Side-chain replacements in a minibinder against a DUF2795 domain-containing protein

The target is a DUF2795 domain-containing protein from Ktedonobacteraceae.

Target sequence: MSQQPANPAQVEKCLKGMDYPADKQEVINYAKQHGADTQVEQALNRLPNETFNKPTDVSKAIGEMDRGQR

Starting binder sequence: HLFRRKMSPAELDRFFEEGLEDLEDYFDYAERTGDPRDLRAAKNAFYRLMRNWEEVVRAQGYSSLEAFFYSEENIYLFGSYYAEFQQYRDYYFQ

Folding the sequences together gives this model.
């Protein structure tokens, strides 16, 4: 499956205002409802399957995943 | 001054990563203690990081953090660092 990078600014835009704590599926569902395109959805599907307690935890997980692909 | 020289992509990567790790330590500590003085120290660390990042990106030829991180050259290499930076600002200062 293609591992195309998502635009980090678009990822953050799609997650703005989300309530925490949130698990992986809740993050994905929120992003889809807030403008996530296919690339953003694919990036979020690769998040660890855990509960995130605050927005900085999600952005850290996304960043670590994104930088690990480079 | 170190922040006034051209840096390689690997040097920039380490610089941004170490800055965010340090910031995380400050805010995690402040959350553990619940002490407003520790939160203030963490917020001060955020401003110091912002100033340091501004100096470094200026030395790379960019006018601002946003200009550096959202450029076509840098957004996929480093943009996630900026996303994390913005979340600290949005979550702890707003």
């Amino acid at each position: 499956m293609s591992q195309q990078p998502a635009n980090p600014a678009q990822v953050e835009k799609c997650l703005k205002g989300m309530d925490y704590p949130a698990d992986k599926q809740e993050v994905i569902n929120y992003a889809k409802q807030h403008g996530a395109d296919t690339q953003v959805e694919q990036a979020l599907n690769r998040l660890p399957n855990e509960t995130f307690n605050k927005p900085t935890d999600v952005s850290k997980a996304i960043g670590e995943m994104d930088r690990g692909q480079r | 001054h170190l922040f006034r020289r051209k840096m390689s992509p690997a040097e920039l990567d380490r610089f941004f990563e170490e800055g965010l790790e340090d910031l995380e330590d400050y805010f995690d500590y402040a959350e553990r203690t619940g002490d407003p003085r520790d939160l203030r120290a963490a917020k001060n660390a955020f401003y110091r990081l912002m100033r340091n990042w501004e100096e470094v990106v200026r030395a790379q030829g960019y006018s601002s953090l946003e200009a550096f991180f959202y450029s076509e050259e840098n957004i996929y290499l480093f943009g996630s660092y900026y996303a994390e930076f913005q979340q600290y600002r949005d979550y702890y200062f707003q």

Every outcome below is computed from predicted structures, and nothing is measured.

(1) The first trial, E31R+Y81R+A83T, comes out far behind the starting design in the prediction. Originally, E31 on binder helix 1 forms a salt bridge with target K54, while on helix 4, Y81 packs against and hydrogen-bonds to target R67, and A83 rests against target E12. The variant has no reliable placement, so its contacts are unknown. Arginines facing K54 and R67 would plausibly be repelled, but their effect cannot be separated from that of the threonine.

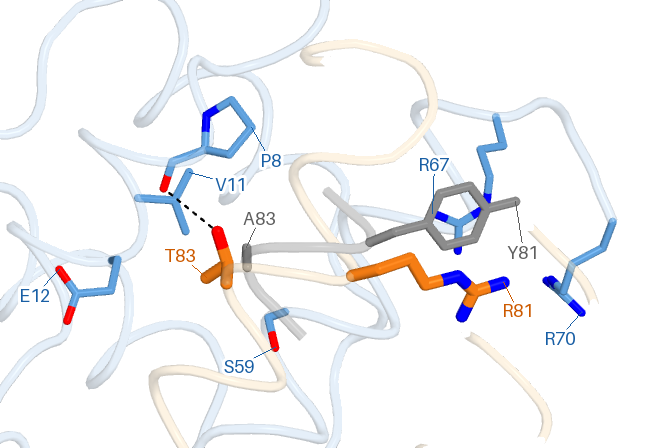
A83T and Y81R are shown with target P8, E12, S59 and R67, with old side chains in gray, new ones in orange and target residues in blue. Here and below, any dashes link polar atoms that lie close in one sampled model; a bond that most other predictions lack is treated as absent in the text.

(2) L77Y+A83Q+D90P, all on helix 4, also falls far behind in the prediction. In the parent sequence, binder L77 makes a backbone hydrogen bond to target R70, A83 lies against target E12, and D90 pairs with target K16. No dependable complex emerges for the variant. Proline is a reasonable suspect, since it removes the charge that meets K16 and tends to disrupt a helix.

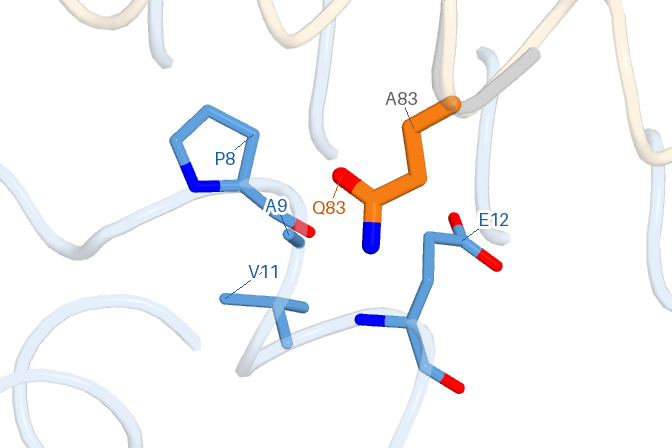
A83Q is overlaid on the parent's pose beside target P8, A9, V11 and E12.

(3) With D13E+A83R, the prediction puts the design far behind the parent sequence. Binder D13, on helix 1, has a salt bridge to target R70 that glutamate could in principle keep, and arginine at 83 might seem a good partner for target E12. Yet the variant cannot be positioned with confidence, and the original contacts do not explain why.

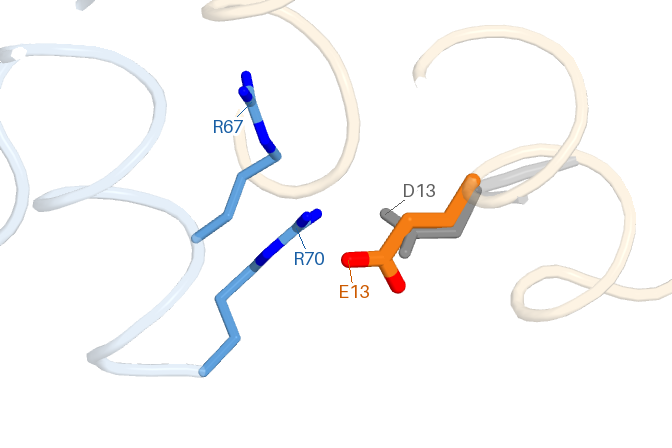
D13E is superimposed on the parent's pose with target R67 and R70.

(4) S80R+E84Y+Y88H trails by a wide margin in the prediction. On helix 4 of the parent sequence, S80 hydrogen-bonds to target R67, E84 forms a salt bridge with that arginine while lying across target S59 and K60, and Y88 covers target T56. The new contacts are uncertain. Arginine at 80 may be repelled by R67, and the larger side chains at 80 and 84 may crowd the interface.

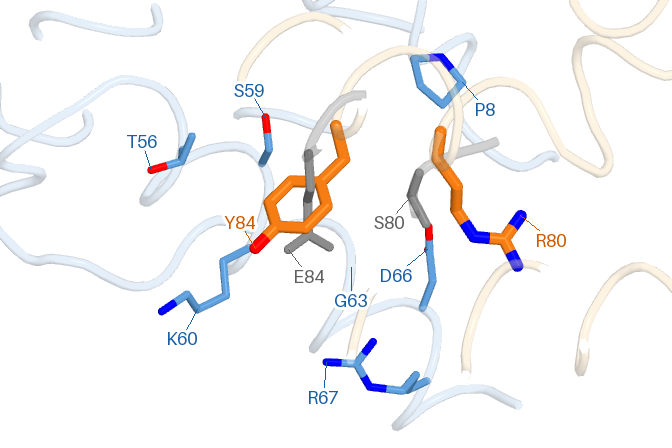
E84Y and S80R appear with target T56, S59, K60, G63 and R67.

(5) E17L+S80T comes out far ahead in the prediction and becomes the parent sequence. On helix 1, E17 has no steady target contact, whereas L17 grazes target R67. T80 keeps serine's hydrogen bond to R67 and adds packing against target P8, G63 and D66, which suggests that its extra methyl group fills a small hollow. Elsewhere, binder Q87 stops packing against target E12. This trial alone cannot divide the gain between the replacements.

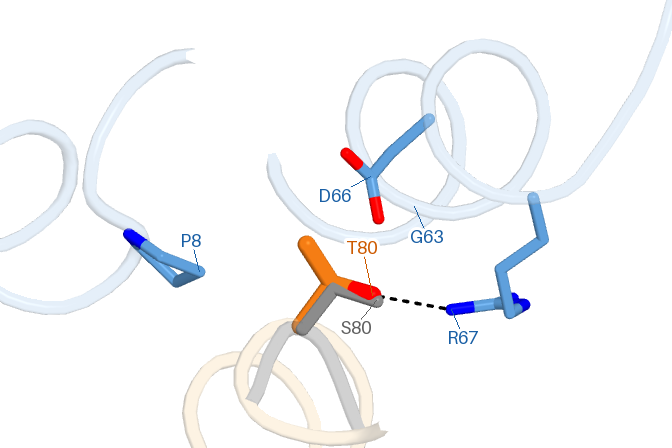
S80T is drawn among target P8, G63, D66 and R67.

(6) The prediction places D13E+L17V+E84F far behind the new parent sequence. Binder D13 and L17 only brush target R67 in that parent, while E84 holds a salt bridge to it and packs against target S59 and K60. The variant yields no trustworthy arrangement. As in trial 4, an aromatic ring at 84 may fit poorly, though valine's weaker preference for helices could also matter.

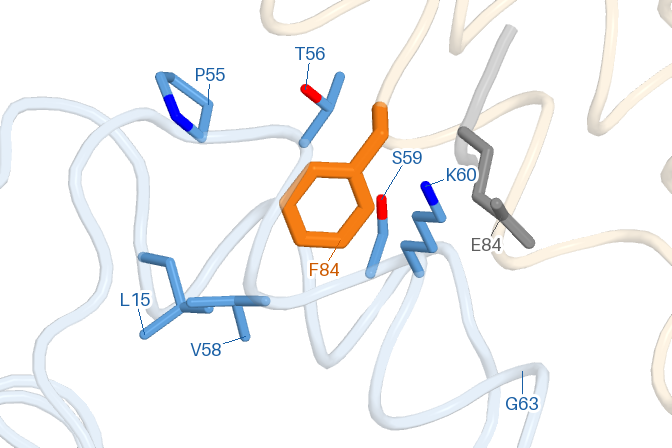
E84F is shown with target P55, T56, S59, K60 and G63.

(7) Q86Y, on helix 4, finishes about level in the prediction and is not carried forward. The glutamine makes only glancing contact with target E12, and the tyrosine finds no steady partner. The salt bridge between binder D90 and target K16 also disappears, suggesting that neither contact is decisive in this design.

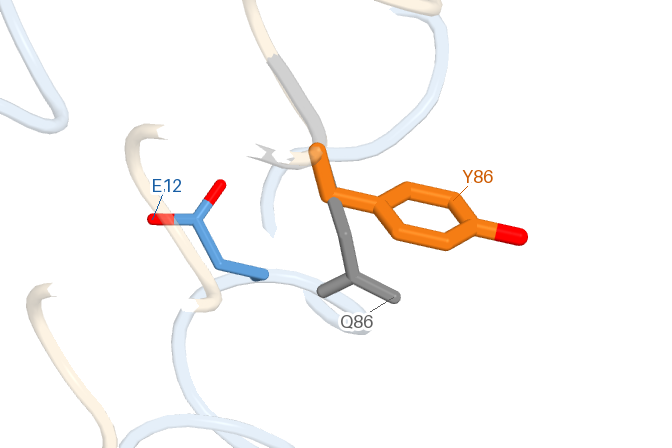
Q86Y is shown beside target E12.

(8) Y76I+G79Y+Q87K lands far behind in the prediction. On the parent's helix 4, Y76 spreads over target P5, N7 and P8, and G79 just reaches P8. Binder Q87 hydrogen-bonds to target E12 and packs against target P55, T56 and S59. With no reliable model of the new complex, the cause is open: isoleucine offers less surface than the ring it replaces, and tyrosine may not fit where glycine sits.

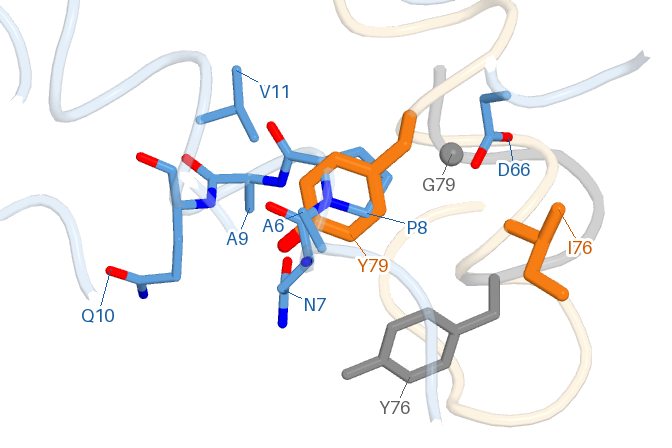
Y76I and G79Y are overlaid on the parent's pose near target A6, N7, P8 and A9.

(9) For E31F+T80K+A83V, the predicted result is far behind the parent sequence. Phenylalanine cannot keep the salt bridge from binder E31 to target K54. Lysine puts a long, positive side chain where T80 nestles against target P8, G63 and D66, next to R67. Valine adds branching where A83 skims target E12 and S59. Any of these could contribute, and the variant's placement is too uncertain to distinguish them.

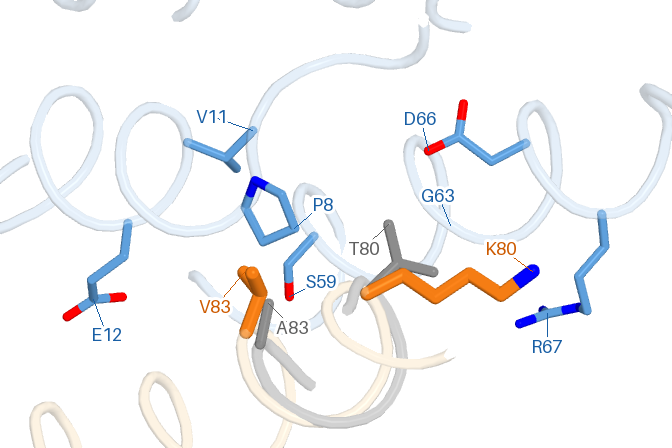
T80K and A83V appear with target P8, E12, S59, G63, D66 and R67.

(10) T80W+E84Y+Y88S comes out far behind in the prediction. Binder W80 reaches target P8, V11, S59, I62 and G63, and hydrogen-bonds to D66 instead of R67. Y84 lies against target T56 and K60 without the R67 salt bridge, and S88 retains little of tyrosine's contact with T56. Binder D28 gains a salt bridge to target K54, while Q87 moves its hydrogen bond from target E12 to S59 and its packing from T56 and S59 to E12. The large rings may displace helix 4, which would explain why extensive packing at one position accompanies a poorer overall result.

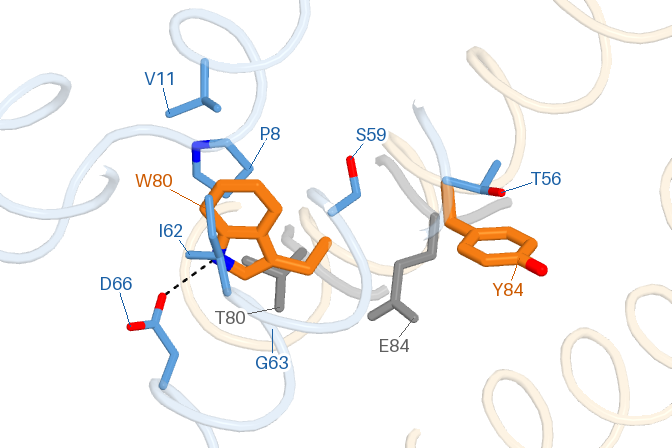
T80W and E84Y are drawn with target P8, V11, T56, S59, I62 and D66.

(11) The single replacement Q87A moves ahead in the prediction and enters the parent sequence. Alanine keeps contact with target T56 but gives up glutamine's hydrogen bond to target E12 and its packing against P55 and S59. Those losses do not explain a gain. One possibility is that a small, helix-favoring residue sits more easily here than a flexible polar one that must shed water.

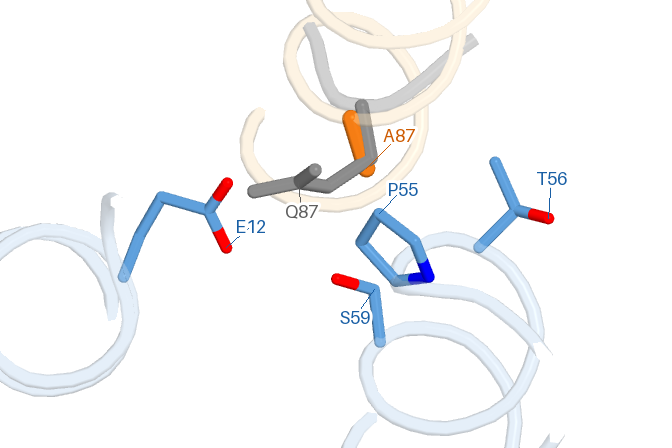
Q87A is shown with target E12, P55, T56 and S59.

(12) I75M+A83E roughly ties with the parent sequence in the prediction and is set aside. On helix 4, I75 packs against target P8, whereas M75 only skims N7 and P8. Binder E83 turns alanine's faint contacts into packing against target P8, A9 and E12. Binder Y70, on helix 3, loses target A9, and D90 no longer sits near the like charge of target E12. Gains and losses may cancel, but position 83 evidently has room for a longer side chain.

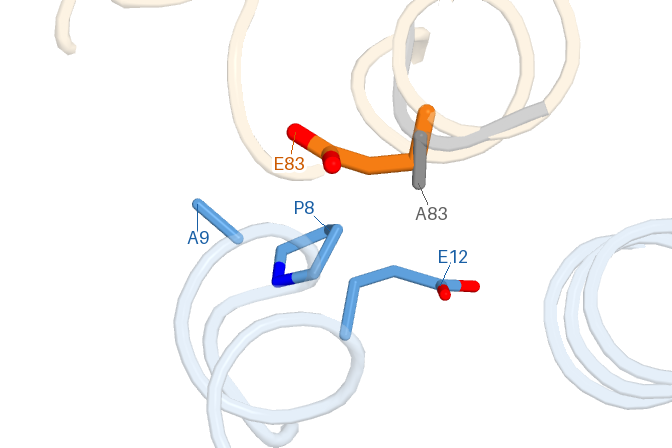
A83E appears beside target P8, A9 and E12.

(13) L77Q leaves the prediction essentially unchanged, and the parent sequence stands. The hydrogen bond from this position to target R70 persists, as is reasonable for a backbone interaction. Binder Y81 loses its hydrogen bond to target R67 at no evident cost.

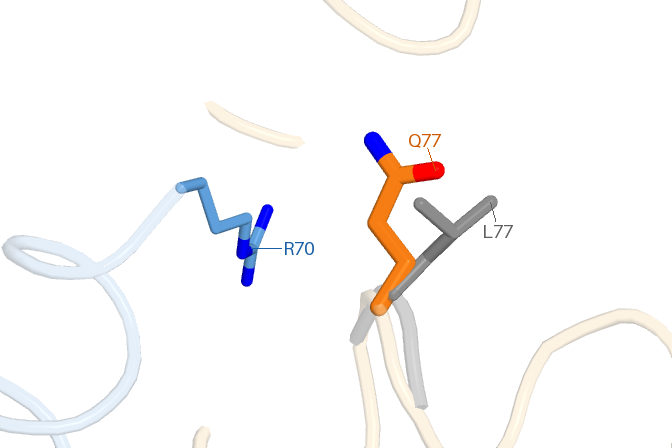
L77Q is drawn with target R70.

(14) Y76L+A83M comes out about even in the prediction and is not adopted. Leucine keeps target P5 but loses tyrosine's contacts with N7 and P8. Methionine extends to target V11, S59 and I62, reaching hydrophobic surface that alanine leaves untouched. Binder T80 also gains a hydrogen bond to target D66, and Q86 settles against target E12. A benefit at 83 may be offset by a loss at 76, although neither is tested alone.

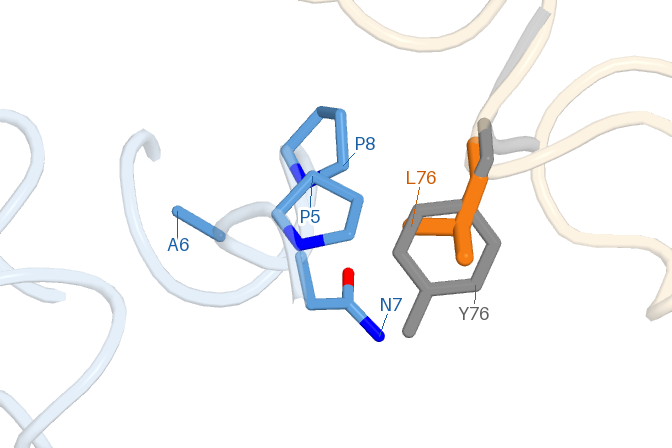
Y76L is shown with target P5, A6, N7 and P8.

(15) A83M+E84L+Y91W comes out ahead in the prediction and becomes the parent sequence. With Y76 in place, binder M83 packs against target V11, E12, S59 and I62. L84 gives up the salt bridge to target R67 but keeps S59 and K60 and adds T56. W91, further along helix 4, covers target K54 and P55 as tyrosine does. Binder Q86 and A87 gain packing against target E12 and P55, respectively, while T80 and Y81 lose their hydrogen bonds to R67. Nonpolar packing appears to outweigh the lost polar interactions, though no single replacement can be credited.

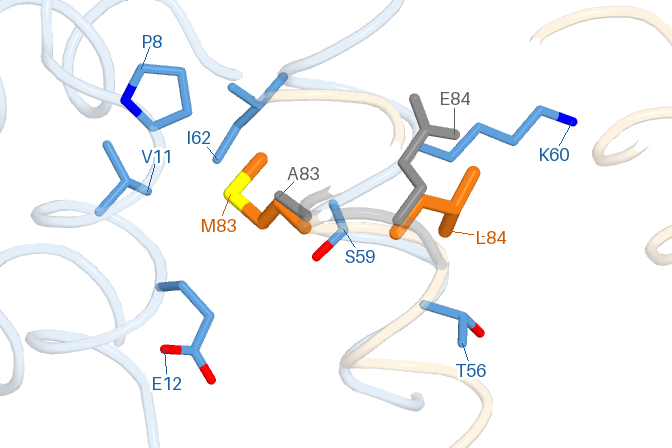
E84L and A83M appear with target V11, E12, T56, S59, K60 and I62.

(16) L17E, which restores the starting residue, drops far behind in the prediction and is discarded. Leucine only grazes target R67, whereas glutamate packs against it and forms a salt bridge. Other contacts shift, however: binder I75 leaves target P8, Y76 exchanges target P5 and N7 for R70, and F78 moves onto target P8 and A9. Leucine may therefore help hold the binder in a favorable arrangement. This isolated replacement shows that position 17 matters here despite its slight direct contact.

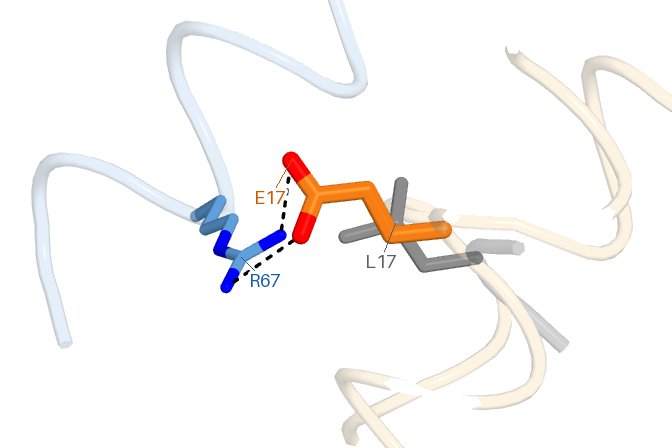
L17E is shown beside target R67.

The best design in the prediction is that of trial 15, which carries E17L+S80T+A83M+E84L+Q87A+Y91W. It comes out far ahead of the starting design, and its interface is modelled with confidence.

Final binder sequence: HLFRRKMSPAELDRFFLEGLEDLEDYFDYAERTGDPRDLRAAKNAFYRLMRNWEEVVRAQGYSSLEAFFYSEENIYLFGTYYMLFQAYRDWYFQ

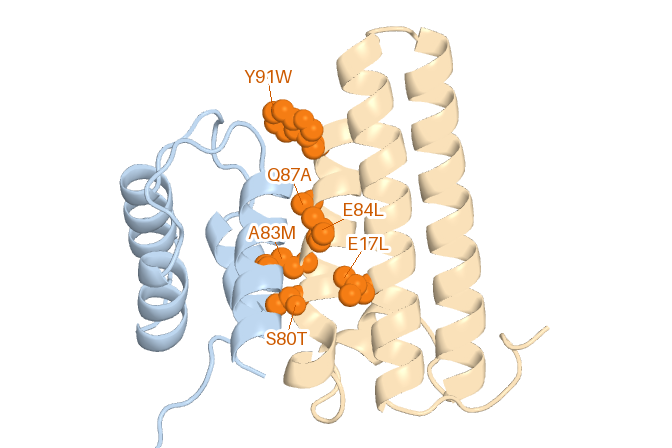
The whole final complex shows the target in pale blue and the binder in pale orange, with side chains that differ from the start as orange spheres.

The predictions favor a binder whose helix 4 presents a closely fitting, largely nonpolar face. Binder I75 and Y76 cover the target around P5 to P8, and a compact threonine at 80 fits against target P8, G63 and D66. A flexible methionine at 83 reaches target V11 and I62, leucine at 84 lies across T56, S59 and K60, and alanine at 87 and aromatic residues at 88 and 91 cover K54 to T56. On helix 1, the favored design keeps leucine at 17, with acidic D13, E24 and E31 opposite target R70, K60 and K54, respectively. Single replacements support L17 and A87, whereas T80, M83, L84 and W91 are supported only in combination. Glutamine at 77 and tyrosine at 86 make little difference.

The predictions disfavor designs with long or bulky residues at 80, aromatic rings at 84, proline at 90, or positive charges facing target K54 and R67, although each of these warnings comes from combined replacements. An added salt bridge or hydrogen bond is no guarantee of better predicted binding, and the fit of the whole helix appears to matter more.